Side-chain changes in a minibinder against a Halomicrobium NUDIX hydrolase

The target is a NUDIX hydrolase from Halomicrobium: MAEGHDRDANDAGDGVARFESTQRLDPDAFNHAKSRLDGGYECAVAALLTDADGRVLLVCEDGRWSLPGGEVGGDQSREAALRDAVAATTGLELTVGSLVAVNDVTLTDGDRETSLAFEIYDGEIAAGEPEPARASVTAAAWHDEVPAATVDRDVIDELR

The starting design is a minibinder of 68 residues: MIDPKDDPEFQAWLEKQIDAYLDDLEKGEEPKNEFMNDKGFQILSIFLGADYMHEVVQRVKKKLEERR

A model of the two together, with the target as the first chain:
Amino acid sequence: MAEGHDRDANDAGDGVARFESTQRLDPDAFNHAKSRLDGGYECAVAALLTDADGRVLLVCEDGRWSLPGGEVGGDQSREAALRDAVAATTGLELTVGSLVAVNDVTLTDGDRETSLAFEIYDGEIAAGEPEPARASVTAAAWHDEVPAATVDRDVIDELR
Amino acid sequence: MIDPKDDPEFQAWLEKQIDAYLDDLEKGEEPKNEFMNDKGFQILSIFLGADYMHEVVQRVKKKLEERR
């Protein structure tokens, strides 16, 4: 892991920001998540992409704003998963850059805990404008101000 | 280990969650576009797949219209 770790102004010296959060799941949802994780599940990935004006690329999928991202399949590289996720939601081609943050999410049902890492990468977008690229996506756009109800809004605002 | 989409117990739980969500809306609580809170829905989408969770959203919308 050579370069690309020094983009976060608040994380001087090591280049990869770390965040922690907790997400409660109902016990049945927790059982399924834990079963996947115990079975050797990978991490989740997301792309933090900014344009020349400092706007961030977000998607609105099923009524929820978030960074484009998704799961890393069992035989899929993080880079391939991220390229696929960006293309599938925005129609854009991503050149994946460097890991810039890890959001360590503790999953809990109130009694039990497990964890899922969300790895956040930067990168470059090929020419073109984002457009919703699947039925569940209603908007894909560059945002100057991150919408108030955006998933992980505080993480996004800290990193950009 | 059974795929959650094919697990009858998971499906029964999911239907209960949908009905509970819709019951809250019927009581005049602010409607949301999500089945669970935003982050919880994102986590489920990671483990169950975006296509499946989109179908869940469609089921929620259909049930909401049926209650009108």

The site on the target includes a helix bearing His32 and Arg36, a hydrophobic strand surface formed by Leu107, Leu116 and Phe118, and polar residues such as Gln23, Asp26, Asp62, Arg64 and Asp152. All structures and binding effects here are computed predictions, not experimental measurements. Each design is made from the best one so far, called the working design, and is compared with it. Changes always refer to the binder.

The first change, K39M, is predicted to destabilize the complex. Lys39, in the binder's second helix, lies against target Gln23 and forms a salt bridge with Asp152. Methionine keeps the Gln23 contact and reaches target Phe118, but has no charge to offer the aspartate. The added hydrophobic contact apparently does not repay that loss.

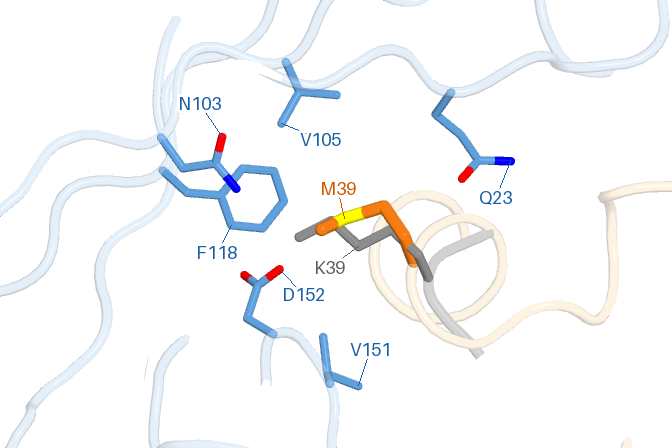
K39M, with the old side chain in gray, the new one in orange, and target residues including Gln23, Phe118 and Asp152 in blue. Here and below, any dashes link polar atoms that lie close in one sampled model; the description keeps to bonds found in a majority of the models.

Combining N33Y with K39R gives a poorer predicted binder. Binder Asn33 has no lasting target contact, and arginine preserves the charge at position 39. The variant cannot be placed reliably on the target, so contacts do not reveal which change is responsible.

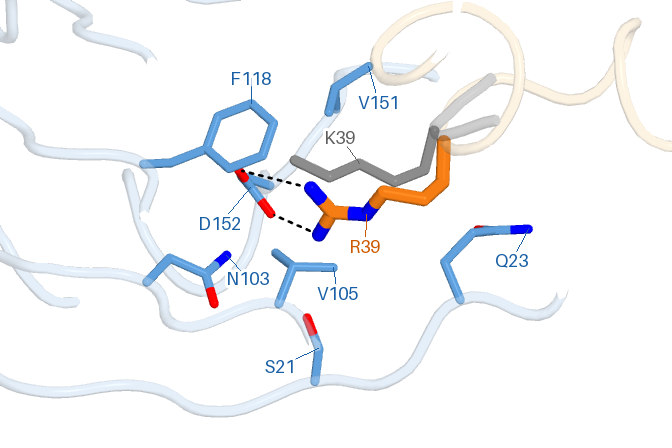
K39R with target Gln23, Phe118 and Asp152.

K39Y alone is computed to be unfavorable. Its binding geometry is uncertain, but a bulky, neutral tyrosine cannot reproduce the salt bridge to target Asp152, which is a plausible reason.

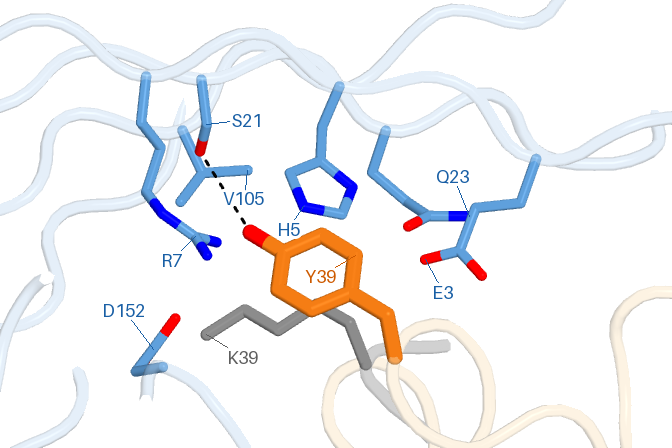
K39Y with target Gln23, Val105 and Asp152.

Together, W13F, E34Y and I46L are predicted to be neutral. Binder Phe13 keeps tryptophan's contacts with target Asp26, Asp28 and Ala29. Binder Tyr34 newly reaches target Met1, Arg24 and Leu25, while binder Leu46 retains most of isoleucine's neighbors but loses target Tyr41. Gains and losses may cancel, and the changes are not kept.

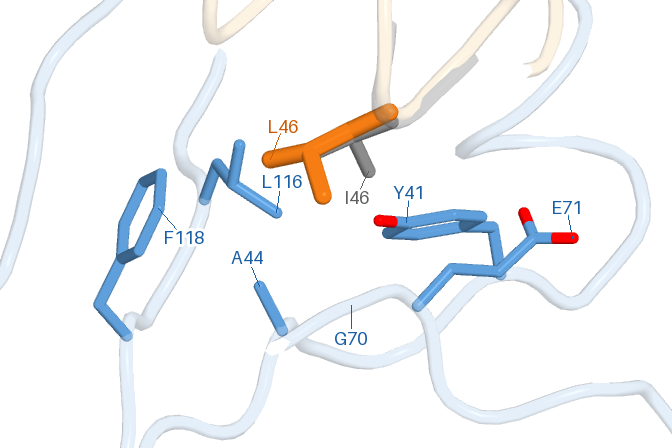
I46L with target Tyr41, Ala44, Gly70, Glu71 and Phe118.

F47A scores below the working design. Binder Phe47 sits among target Ala33, Arg36, Leu37, Tyr41, Leu107 and Leu116, with a backbone hydrogen bond to Arg36. Alanine reaches only Ala33, probably leaving a hydrophobic hollow between helix and strands unfilled.

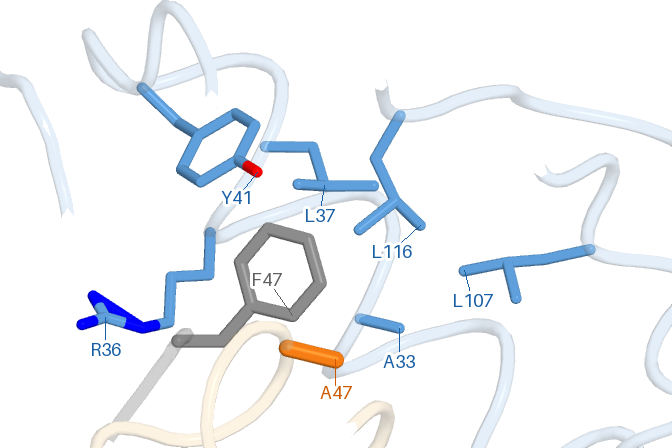
F47A with target Ala33, Arg36, Leu37, Tyr41, Leu107 and Leu116.

The pair F35V and K39Q is predicted to be deleterious. Binder Phe35 has no steady partner at this stage, whereas glutamine removes the charge that pairs with target Asp152. That fits the K39M result, although no dependable model of the complex emerges and the two effects cannot be separated.

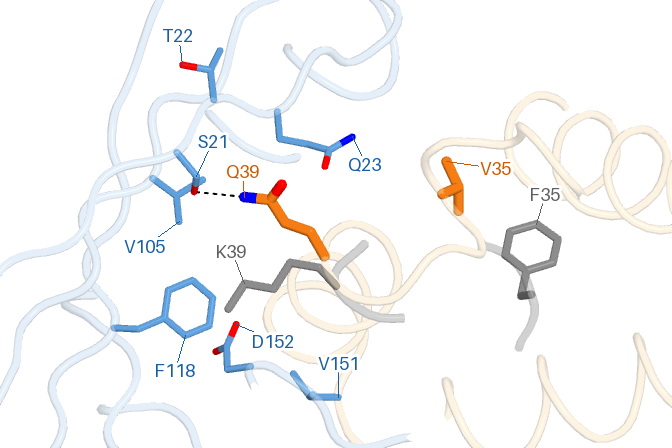
K39Q and F35V with target Gln23, Phe118 and Asp152.

With A50G and H54Y, the design scores far below the working design. In the binder's third helix, His54 hydrogen-bonds to target Asp62 and rests against Ser136, while Ala50 grazes target Glu61 and Arg134. The variant's placement is unresolved. Glycine may loosen the helix, or tyrosine may fit poorly in the histidine's place.

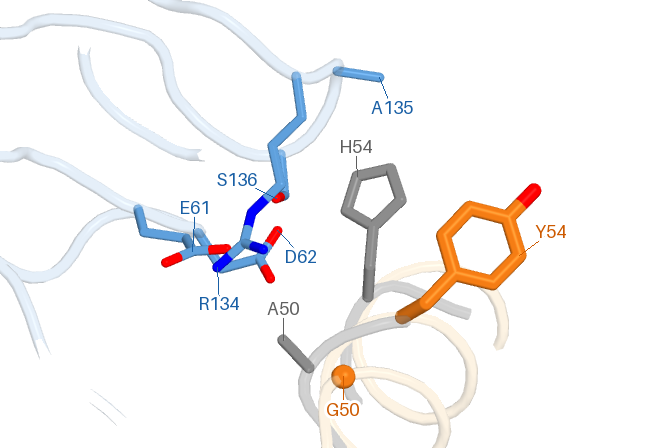
H54Y and A50G laid onto the earlier design's pose, with target Glu61, Asp62, Arg134 and Ser136.

E34D with A50L is computed to be strongly unfavorable. Binder Glu34 has no persistent contact here, and Ala50 only skims the target. Leucine might crowd target Glu61 and Arg134, but that remains a guess, with no trustworthy structure and a second change present.

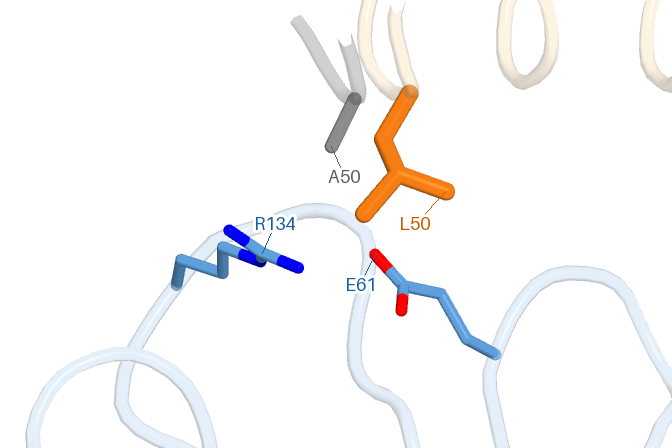
A50L with target Glu61 and Arg134.

The combination of I2L, L48F and K61E is predicted to stabilize the complex. Unlike the leucine it replaces, binder Phe48 lies against target His32, and binder Met1 now touches that histidine too. Binder positions 2 and 61 show no steady target contact before or after. Packing between the two rings is a plausible explanation, though L48F is not tested alone. All three changes enter the working design.

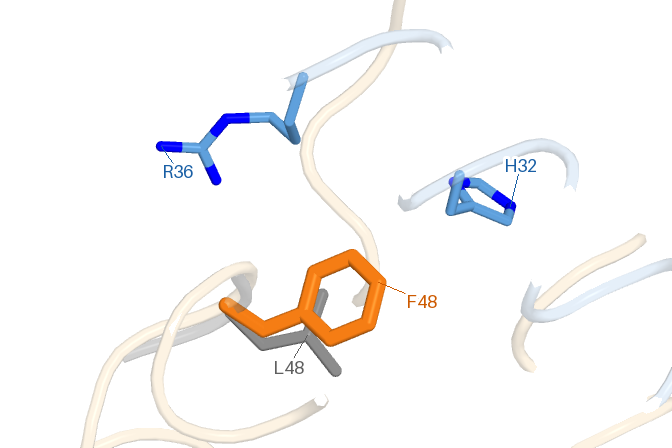
L48F with target His32 and Arg36.

Adding E29R and G40A gives a better predicted binder. Binder position 29 stays clear of the target, but Ala40 settles against target Gln23, which glycine only brushed. Hydrogen bonds also appear from binder Asn37 to target Gln23, along with backbone hydrogen bonds linking binder Glu34 and Phe35 to target Asp26. Alanine may steady the second helix and the loop before it, though Arg29 could contribute. Both changes are carried forward.

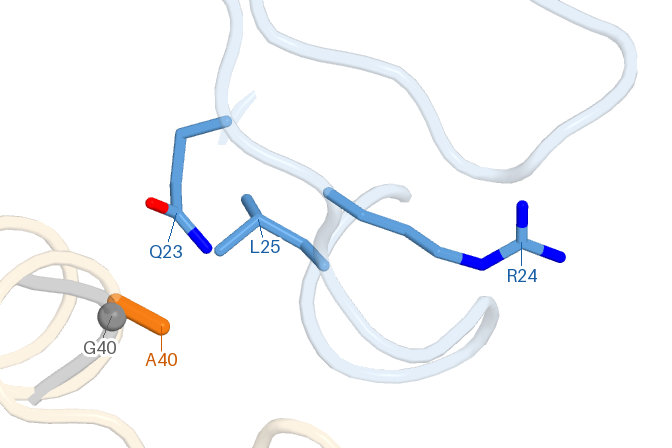
G40A with target Gln23, Arg24 and Leu25.

M53L is predicted to destabilize the complex greatly. Both side chains make only glancing contact with target Asp62. Binder Asn37 loses its hydrogen bond to target Gln23, and binder His54 gains contact with target Ala135, but these shifts do not readily explain so large an effect.

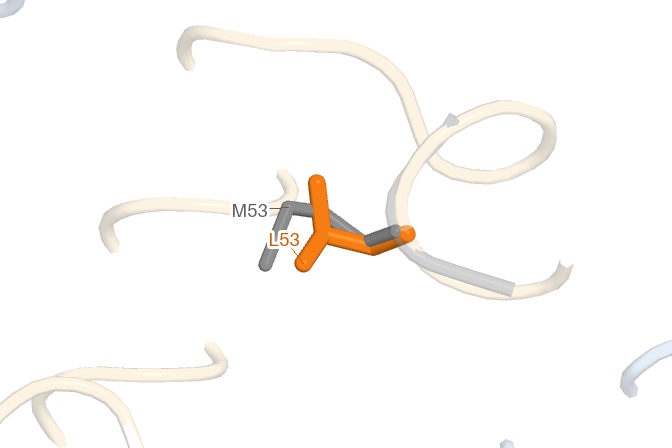
M53L, with no target residue close enough to be drawn.

F10H, E34Q and I43Q together make a much poorer predicted binder. In the working design, Phe10 covers target Asp28 and His32, Glu34 meets target Arg24 and Asp26, and Ile43 nestles against target Gln23, Leu107, Leu116 and Phe118. The variant has no reliable placement. Burying polar glutamine on that largely hydrophobic surface is probably costly, but its share is unknown.

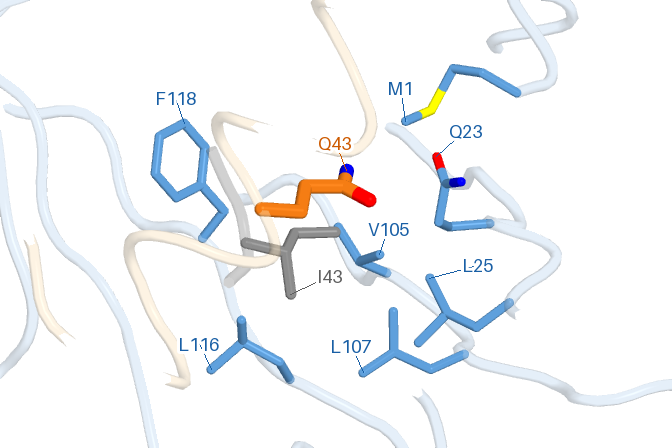
I43Q with target Gln23, Leu107, Leu116 and Phe118.

The set D3K, P4K and E34F is computed to be unfavorable. Binder position 3 remains off the interface, and Lys4 keeps proline's contact with target His32. Binder Phe34 loses glutamate's contacts with target Arg24 and Asp26, and the hydrogen bonds from binder residues 35 to 37 disappear, suggesting that the loop has shifted.

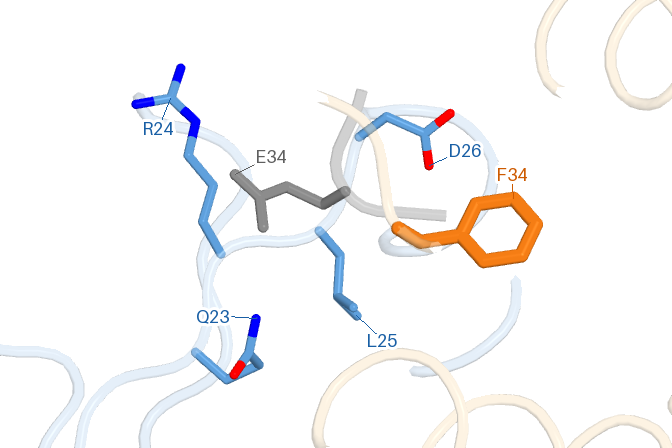
E34F with target Gln23, Arg24, Leu25 and Asp26.

A design carrying M1S, E34S and F41S scores below the working design. Binder Ser34 hydrogen-bonds to target Asp26, but Ser1 gives up methionine's contact with target Ser35. Where binder Phe41 leaned on target Asp62 and Arg64, serine scarcely reaches Arg64, and binder Asp38 loses its salt bridge to that arginine. These losses seem to outweigh the new contacts.

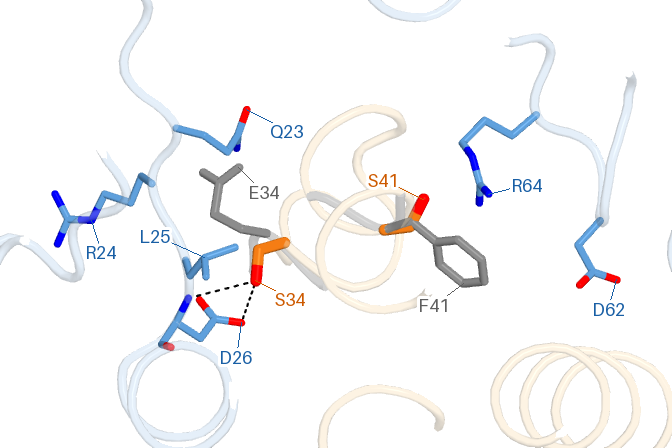
E34S and F41S with target Leu25, Asp26, Asp62 and Arg64.

N33H is predicted to be deleterious. Binder Asn33 only brushes target Asp26, yet with histidine there, binder Glu34 and Phe35 lose their backbone bonds to Asp26, and Asn37 its bond to target Gln23. The negative charge of Glu34 also ends up near that of Asp26. Asparagine may therefore matter by shaping the loop.

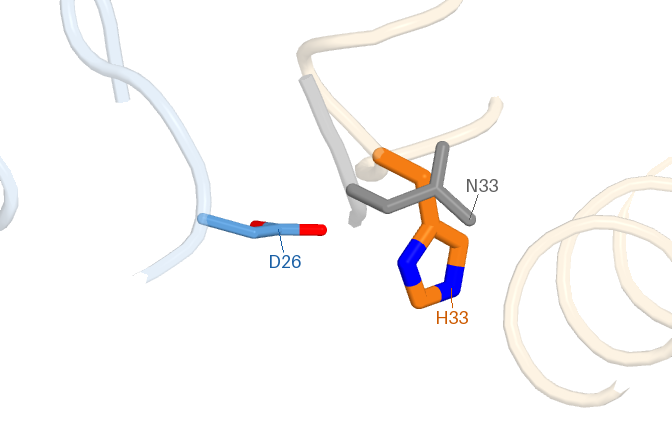
N33H with target Asp26.

K16E is predicted to be beneficial. Neither residue at this position in the binder's first helix makes steady contact with the target, although binder Ile43 now reaches target Leu25 and binder Ile46 regains target Gly70. The effect appears indirect, and the contacts do not establish its cause. Glu16 joins the working design.

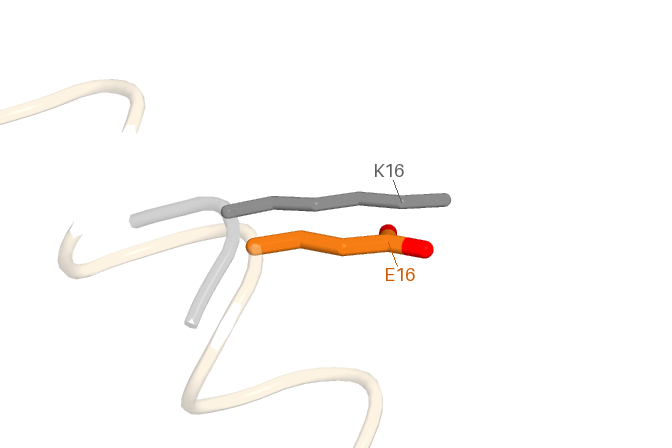
K16E, with no target residue near enough to be shown.

F35P scores far below the working design. Binder Phe35 has a backbone hydrogen bond to target Asp26, whereas proline makes no lasting contact, and binder Glu34 also parts from target Arg24. Proline lacks an amide hydrogen and restricts backbone angles, either of which could disrupt this loop.

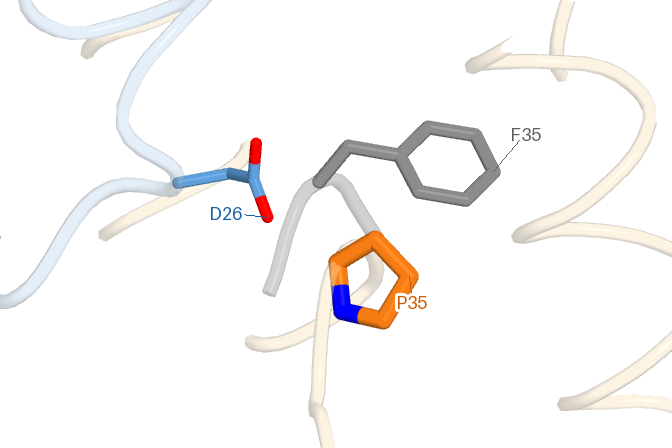
F35P with target Asp26.

M36I is computed to be strongly unfavorable. The backbone hydrogen bond between binder Met36 and target Arg64 vanishes, as do those joining binder Glu34 and Phe35 to target Asp26. Isoleucine branches close to the backbone and may resist the loop shape that methionine allows.

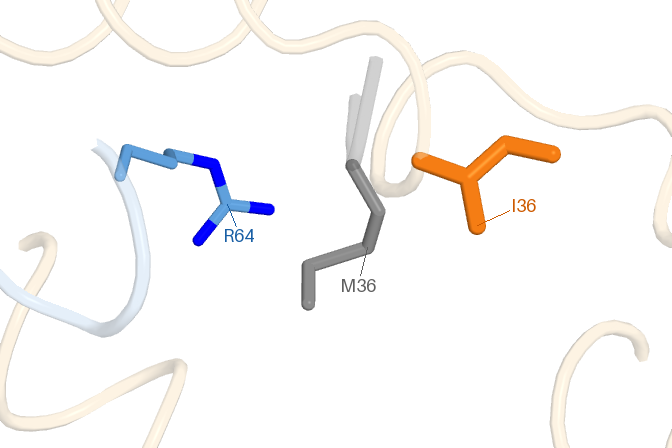
M36I with target Arg64.

The best design overall carries I2L, K16E, E29R, G40A, L48F and K61E. It is a far better predicted binder than the start, with a confidently modelled interface: MLDPKDDPEFQAWLEEQIDAYLDDLEKGREPKNEFMNDKAFQILSIFFGADYMHEVVQRVEKKLEERR

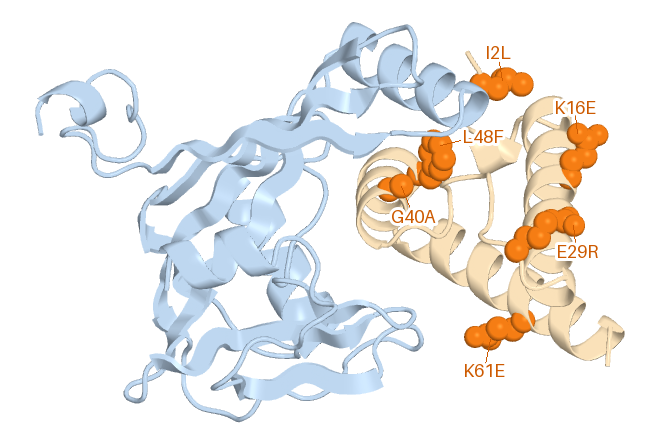
The whole final complex, with the target in pale blue, the binder in pale orange and side chains that differ from the start as orange spheres.

For this target, the predictions favor a binder whose second helix lays hydrophobic side chains on the surface around target Leu107, Leu116 and Phe118. A large ring at binder position 47 has the most direct support, with Ile43 and Ile46 packed alongside, and leucine appears tolerable at 46. Nearby, the models favor Lys39 opposite target Asp152, and place binder Asp38 and Phe41 against target Arg64 and binder His54 against target Asp62. Alanine at 40, beside target Gln23, and phenylalanine at 48, beside target His32, both belong to favorable combinations, while glutamate at 16 helps from outside the interface.

The predictions also favor keeping Asn33, Phe35 and Met36, probably so that the binder's loop can hydrogen-bond to target Gln23, Asp26 and Arg64. They argue against proline at 35, isoleucine at 36, replacing Lys39 and shrinking Phe47. Less directly, they discourage polar residues at 41 and 43 and changes to Ala50 or His54. Met53 is strongly preferred over leucine, so even a mild change at a position with little target contact can carry a large predicted cost.